Engineer: The starting design is a nanobody against succinate dehydrogenase assembly factor 2 from an uncultured Litoreibacter species, possibly just one domain of it.

Target: MREEPRHDEPRETRVRRLKLRSMRRGIKEMDLILGGFAAAGLDGLSDADLALYDEMLSENDHDMYAWASGQAAAPDRFAALMAHVVATGGALKR

Starting nanobody: EVQLVESGGGVVQPGGSLRLSCVASRITLSDYLMAWYRQTPGNQRDWLATINGVGTAAYADSVKGRFTVSRDNAKNTVYLQMNSLRPEDTALYYCRDSIGSYWGQGTLVTVSS

Here is the predicted structure of the unmutated complex.
Amino acid sequence: MREEPRHDEPRETRVRRLKLRSMRRGIKEMDLILGGFAAAGLDGLSDADLALYDEMLSENDHDMYAWASGQAAAPDRFAALMAHVVATGGALKR
Amino acid sequence: EVQLVESGGGVVQPGGSLRLSCVASRITLSDYLMAWYRQTPGNQRDWLATINGVGTAAYADSVKGRFTVSRDNAKNTVYLQMNSLRPEDTALYYCRDSIGSYWGQGTLVTVSS
Repeated sequence: MREEPRHDEPRETRVRRLKLRSMRRGIKEMDLILGGFAAAGLDGLSDADLALYDEMLSENDHDMYAWASGQAAAPDRFAALMAHVVATGGALKR
Repeated sequence: EVQLVESGGGVVQPGGSLRLSCVASRITLSDYLMAWYRQTPGNQRDWLATINGVGTAAYADSVKGRFTVSRDNAKNTVYLQMNSLRPEDTALYYCRDSIGSYWGQGTLVTVSS
């Protein structure tokens, strides 16, 4: 079981921490997808969605890549957020 | 009991327009990323659009340029404006908040020539 985020973590600190976690993934494709989103996109998420993003980043990188690429369905609770991350991040945009 | 209620579906000709509404009870929609999906018979639900709490929207390639998502936080409502409708847009349309685990009834859109 992963340790839950601190309830008293300031929003600015959480956003900065999540930006760093987004750019430091175990596979390059996830670095690009999550890092691309996090640069500008995290500030637009509510506190509830930041907590959901924090939880999603605890998932296995290969599983997340399968969700992001459409190879597997994301768990329902992450599906909308992952779709938003992929679409707004521009990581594979060309 | 939290419910998301979709409405605004109907029958239109190709090239027509419809605006779908998603009204929530017992939750504040501005606290969540909101999403629209659609489903055709025999297929899984396809993601169409999201909108976050500050109004940043994203779209699937299949609808980009034709569909626009918006939200009116004062009315606790999210909209999907659908323009230049095509027969392949015929589907049951659903809205969803980012952390909910349930689906509403949906609203049926039929585009037929």

How does it sit?

Analyst: Every structure and outcome here is computed, so real binding may differ. Numbering runs sequentially along each chain, without an antibody scheme.

In CDR1, the backbones of binder Asp31 and Leu33 hydrogen-bond to target Ser46 and Asp49. Tyr32 rests on target Ala48, and Leu33 on Ala80, Leu81 and His84. Framework Trp47 covers target Ala83 and Ala87. In CDR2, Thr50 hydrogen-bonds to target His84, while Asn52 and Val54 meet Gly44. In CDR3, Arg96 forms a salt bridge with target Asp76, Ser98 hydrogen-bonds to Asp49, and Ile99 touches Leu52.

Engineer: Say we engineer Tyr32Asn/Leu33Phe/Ala57Gly/Arg96Ala into the binder. Gain, loss, or no real change?

Analyst: A large predicted loss, with no reliable placement on the target. The substitutions remove the ring on target Ala48 and the charge facing Asp76, enlarge the side chain against His84, and loosen CDR2 near Thr88. Any of these could contribute.

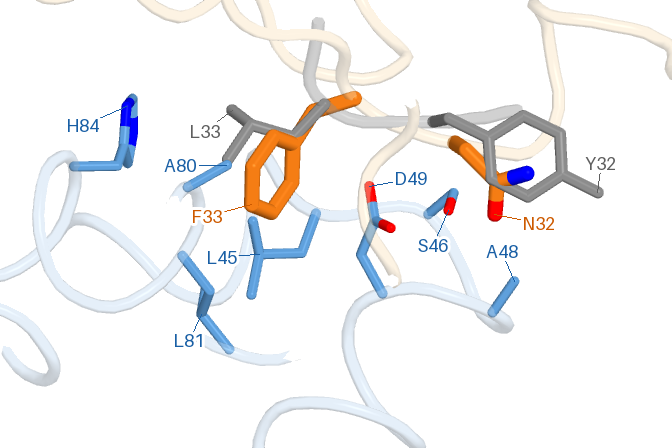
Leu33Phe and Tyr32Asn near target Ala48, Asp49 and His84, with old side chains gray, new ones orange and target residues blue. The close-ups each come from a single predicted structure, whose polar contacts are dashed; a bond that most other predictions lack is treated as absent in the text.

Engineer: Is Asn52Pro predicted to gain or lose affinity?

Analyst: Likely to gain, and it becomes the parent. Asparagine's hydrogen bond to the target Gly44 backbone gives way to proline packing against His84. Binder Val54 and Gly55 gain backbone hydrogen bonds with Gly44, though Leu33 loses target Leu81. Proline restricts the backbone, so it may hold CDR2 in a shape suited to that pairing.

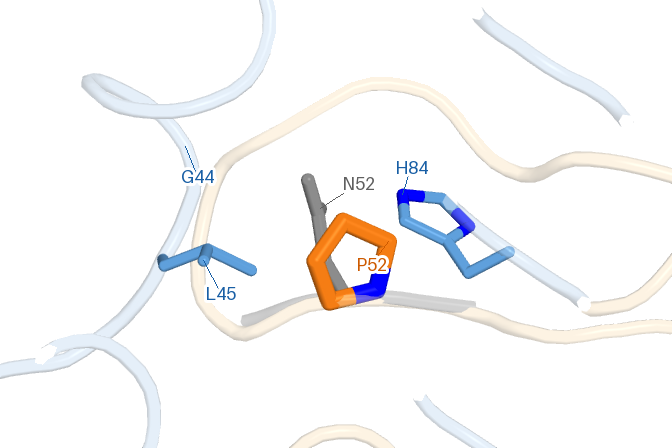
Asn52Pro with target Gly44, Leu45 and His84.

Engineer: Is Gly53Leu something I'd regret ordering?

Analyst: Probably; predicted binding gets worse. Glycine only grazes target Gly44, whereas leucine pairs backbones with it and leans on Ser46. However, binder Val54 loses its packing against Gly44, and Gly55 its hydrogen bond. A branched, greasy side chain here may unsettle its CDR2 neighbours.

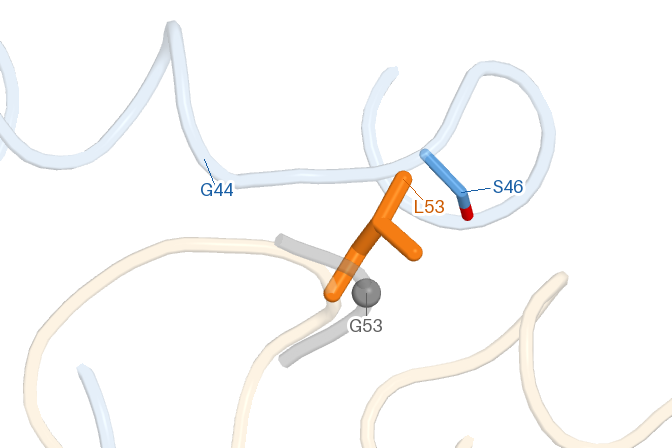
Gly53Leu beside target Gly44 and Ser46.

Engineer: I'm worried Gly53Glu/Ile99Arg might wreck binding. Should I be?

Analyst: No, it is predicted to enhance binding, and both substitutions carry forward. Binder Glu53 pairs backbones with target Gly44, hydrogen-bonds to Ser46, and lies against Leu45 and Asp49, despite sharing the latter's charge. Ile99 has no stable contact in the parent, whereas Arg99 reaches target Leu52 and forms a salt bridge with Glu55. Binder Tyr32's packing and Gly55's hydrogen bond are lost. This design alone cannot divide the credit.

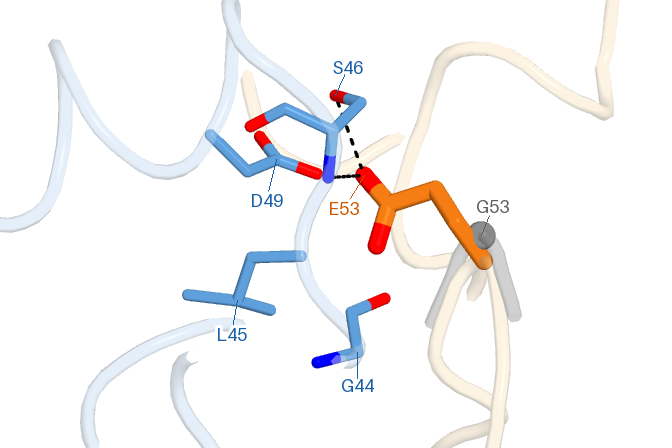
Gly53Glu with target Gly44, Leu45, Ser46 and Asp49.

Engineer: Tell me whether Glu53Ser affects binding.

Analyst: It doesn't appear to in the prediction, so the parent keeps Glu53. Serine retains only the backbone bond to target Gly44. Glutamate's other contacts seem dispensable, perhaps because repulsion from target Asp49 offsets them.

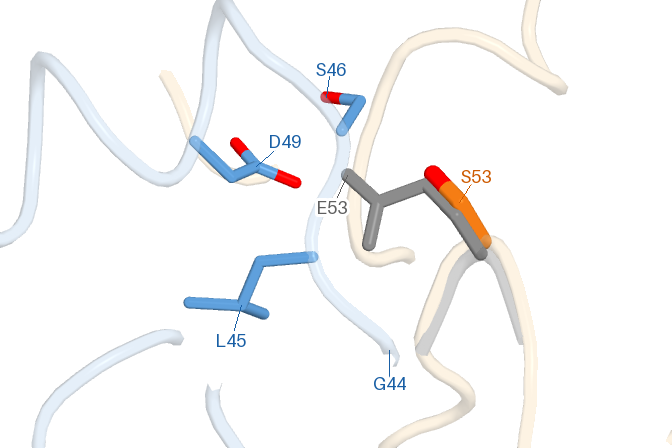
Glu53Ser beside target Gly44, Leu45, Ser46 and Asp49.

Engineer: Relative to the parent, would Tyr32Pro/Glu53Ser/Ala58Leu/Arg96Asn be expected to raise or lower binding?

Analyst: It is predicted to lower it sharply, and no dependable pose emerges. Ser53 is tolerated alone, which points toward the others. Their original residues make only glancing contacts in this parent, but proline could distort CDR1, Leu58 could crowd target His84, Ala87 and Thr88, and Asn96 removes the positive charge near Asp76.

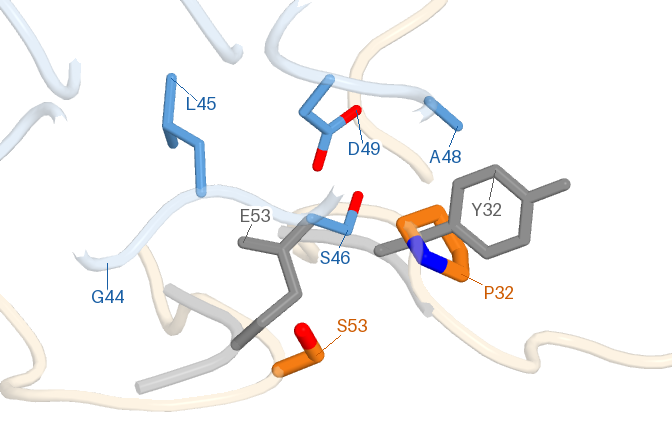
Glu53Ser and Tyr32Pro near target Gly44, Ser46, Ala48 and Asp49.

Engineer: Suppose we put in Ser101Gly. Gain, loss, or neither?

Analyst: No real change is predicted, and the parent stays. Binder Ser101 in CDR3 has no lasting target contact, while glycine's backbone hydrogen-bonds to target Asp76. An exposed hydrogen bond competes with water, which may be why it adds so little.

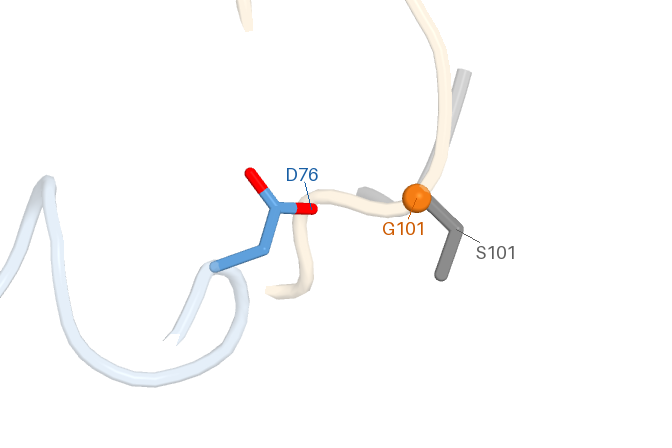
Ser101Gly with target Asp76.

Engineer: Assess whether Thr28Ile is expected to gain or lose affinity.

Analyst: Likely to lose it. Neither residue at this CDR1 position holds a target contact. Further away, binder Glu53 loses its packing on target Leu45 and a hydrogen bond to Ser46, and moves away from Asp49. Serine gives those up without cost, so the contacts don't really explain the loss.

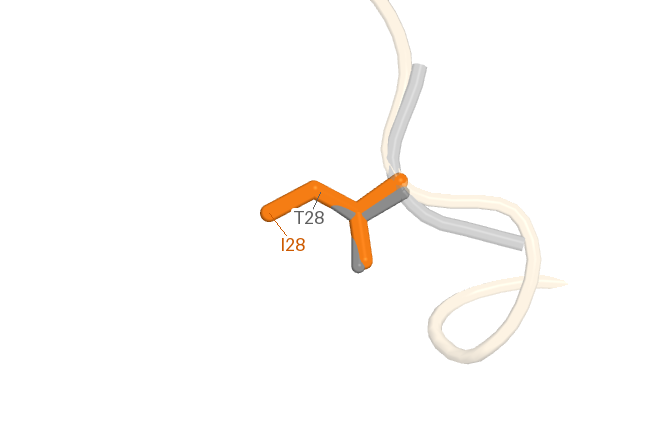
Thr28Ile, with no target residue close enough to draw.

Engineer: Would I regret ordering Thr28Ile/Glu53Ser?

Analyst: Not really; predicted binding is about unchanged, and the parent stands. Ile28 again stays off the target, and Ser53 keeps the backbone bond to target Gly44. Isoleucine's penalty therefore seems to depend on residue 53, for reasons that remain unclear.

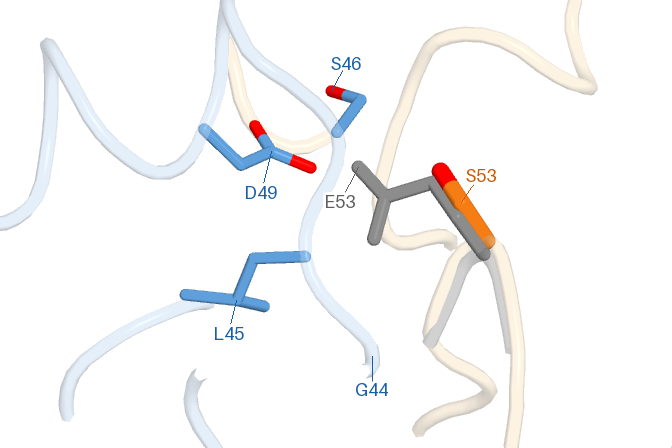
Glu53Ser near target Gly44, Leu45, Ser46 and Asp49.

Engineer: Should I worry about Tyr32Trp/Glu53Asp/Arg96Tyr/Ser98Thr?

Analyst: Yes, binding is predicted to worsen greatly. Binder Trp32 gains packing on target Ala48, Thr98 preserves the hydrogen bond to Asp49, and Tyr96 bonds to the Asp76 backbone. Asp53 keeps only its backbone link to Gly44. These plausible contacts leave the drop unexplained, although this is another setback in which Arg96 is replaced.

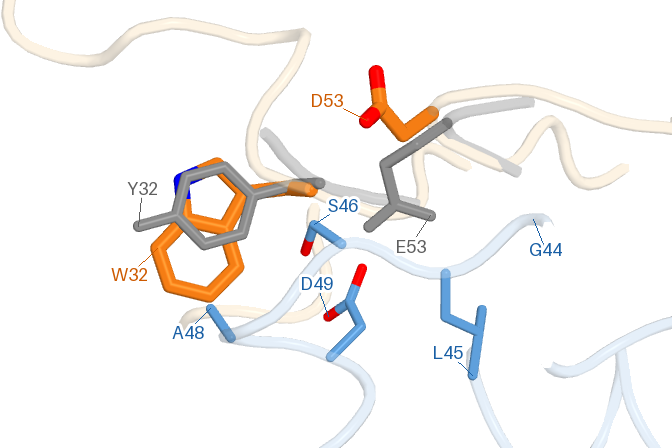
Glu53Asp and Tyr32Trp near target Gly44, Ser46, Ala48 and Asp49.

Engineer: Does Leu33Phe/Arg99Ser affect binding?

Analyst: It seems to: modelled binding weakens a great deal. Binder Phe33 keeps leucine's contacts and adds target Leu81, while Tyr37 gains a hydrogen bond to the Ala80 backbone. Ser99 loses both target Leu52 and the Glu55 salt bridge. Binder Glu53 also slips off target Asp49, and Val54 stops packing against Gly44. The larger ring may shift the binder, the lost charge may matter, or both.

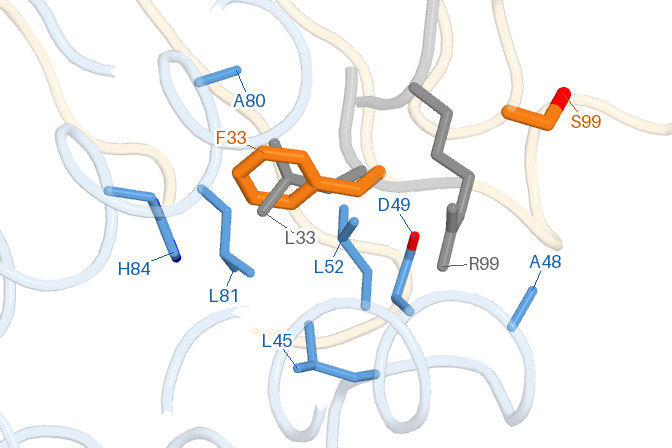
Leu33Phe and Arg99Ser with target Asp49, Leu52, Ala80, Leu81 and His84.

Engineer: Compared with the parent, is Tyr59Ser predicted to raise or lower binding?

Analyst: Neither; predicted binding holds, and the substitution isn't kept. Either residue at this end of CDR2 merely brushes target Ala87, so the ring seems to contribute little.

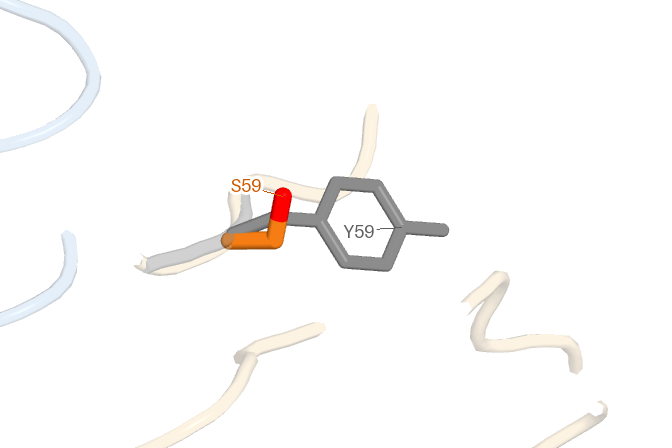
Tyr59Ser, with no target residue near enough to show.

Engineer: Say we build Ala35Gly/Glu53Asp/Val54Ile/Arg99Trp. Which way does binding go?

Analyst: A predicted loss. Binder Trp99 spreads over target Glu3, Ala48 and Leu52 and hydrogen-bonds to Ala48 and Asp49, but gives up the Glu55 salt bridge. Asp53 loses its backbone bond to target Gly44, and Ile54 keeps its own without the packing. Gly35 drops a light contact with target Ala80, and Leu33 shifts from Ala80 to Leu81. Tryptophan's broad contact apparently cannot compensate for the combined disruption.

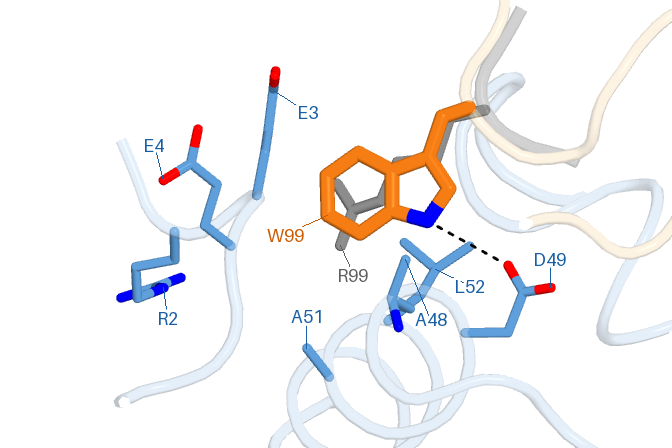
Arg99Trp among target Glu3, Ala48, Asp49 and Leu52.

Engineer: Is Pro52Tyr expected to gain or lose affinity?

Analyst: Likely to lose a lot, with no trustworthy pose predicted. Binder Pro52 fits against target His84, close to Gly44. Tyrosine is probably too large for that space, and it also removes proline's restraint on CDR2.

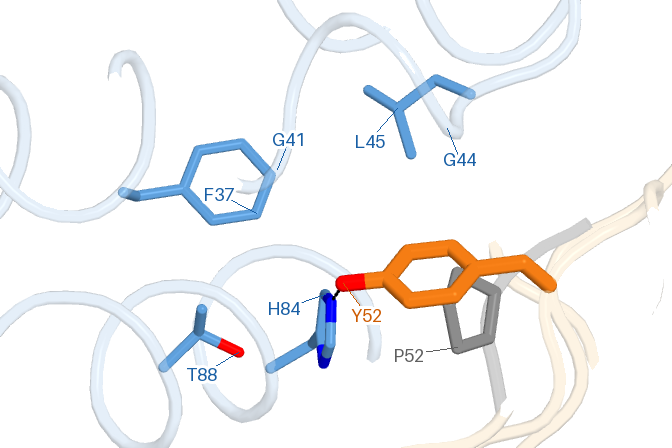
Pro52Tyr with target Phe37, Gly44, Leu45 and His84.

Engineer: Is Asp31Thr/Leu33Gly/Glu53Ser/Val54Pro an order I'd regret?

Analyst: Probably; predicted binding is far worse, and the placement is uncertain. Gly33 removes the side chain covering target Ala80 and His84. Pro54 has no backbone NH to donate, which could break the pairing with target Gly44. Thr31 could in principle keep the backbone bond to Ser46, and Ser53 is tolerated alone, but no single cause is isolated.

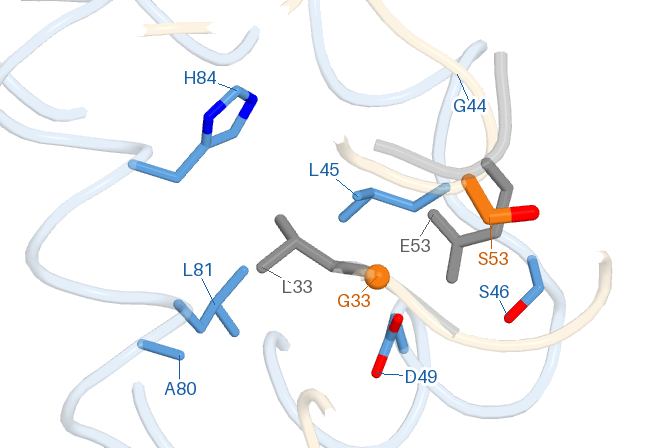
Glu53Ser and Leu33Gly, laid onto the parent's pose, near target Gly44, Asp49, Ala80 and His84.

Engineer: Might Glu53Ser/Val54Leu/Thr56Ile/Ser101Gly wreck binding?

Analyst: No, it is predicted to improve binding, and it becomes the parent. Binder Ser53 and Leu54 both pair backbones with target Gly44; serine also rests on Ser46, and leucine, like valine, on Gly44. Gly101 bonds to target Asp76, Tyr32 regains Ala48, and Ile56, like threonine, only skims His84. Ser53 and Gly101 are each neutral alone, so the gain may come from Leu54, Ile56 or the combination.

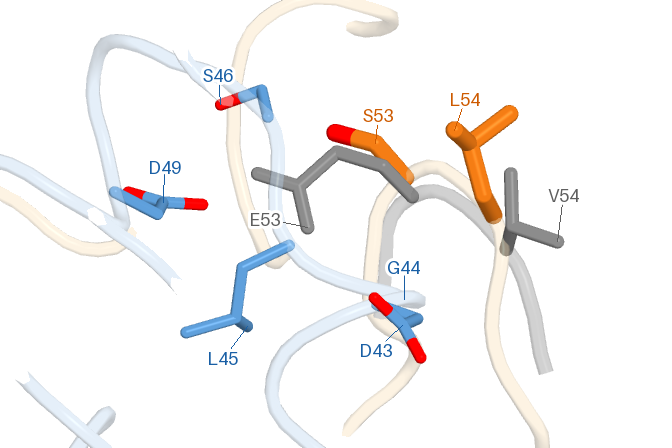
Glu53Ser and Val54Leu beside target Asp43, Gly44, Ser46 and Asp49.

Engineer: Which design is best overall?

Analyst: That one, predicted to bind far better than the start, with a confidently modelled interface. It carries Asn52Pro/Gly53Ser/Val54Leu/Thr56Ile/Ile99Arg/Ser101Gly.

Final nanobody: EVQLVESGGGVVQPGGSLRLSCVASRITLSDYLMAWYRQTPGNQRDWLATIPSLGIAAYADSVKGRFTVSRDNAKNTVYLQMNSLRPEDTALYYCRDSRGGYWGQGTLVTVSS

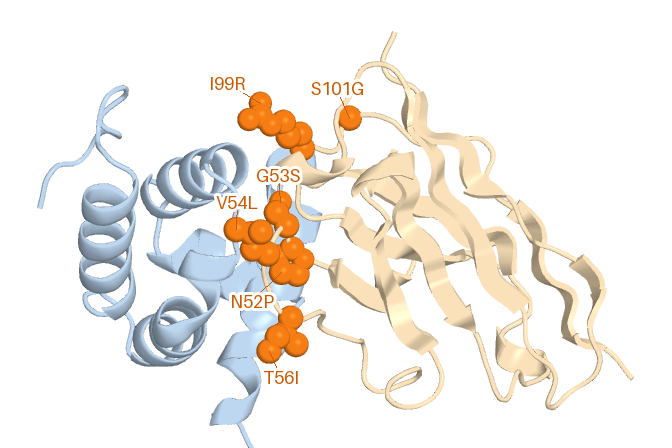
The final complex, with the target pale blue, the binder pale orange and side chains that differ from the start as orange spheres.

Engineer: So what does this target want from a binder?

Analyst: The predictions favor a CDR2 shaped to pair backbones with target Gly44. That means compact proline at binder position 52, the clearest single gain, polar serine or glutamate at 53, and valine or leucine at 54.

On the target helix bearing Ala80, Ala83, His84 and Ala87, the better designs keep hydrophobic cover from binder Leu33 and Trp47, with Thr50 hydrogen-bonding to His84. Trp47 and Thr50 are never varied, so their importance is inferred. Binder Tyr32 covers target Ala48, and the backbone at 31 meets Ser46.

The acidic residues seem to suit hydrogen-bond donors and positive charge. Target Asp49 takes binder Ser98 and the Leu33 backbone, while Asp76 takes Arg96 and the Gly101 backbone. Arg99 is also worth keeping, although its salt bridge to target Glu55 is not among the final design's firm contacts.

The predictions disfavor tyrosine at binder position 52 and leucine at 53. Designs that replace Tyr32, Leu33, Arg96 or Arg99, or introduce Asp53 or Pro54, also fare worse, though always alongside other substitutions. Avoid chasing extra contacts that disturb the CDR2 fit against target Gly44.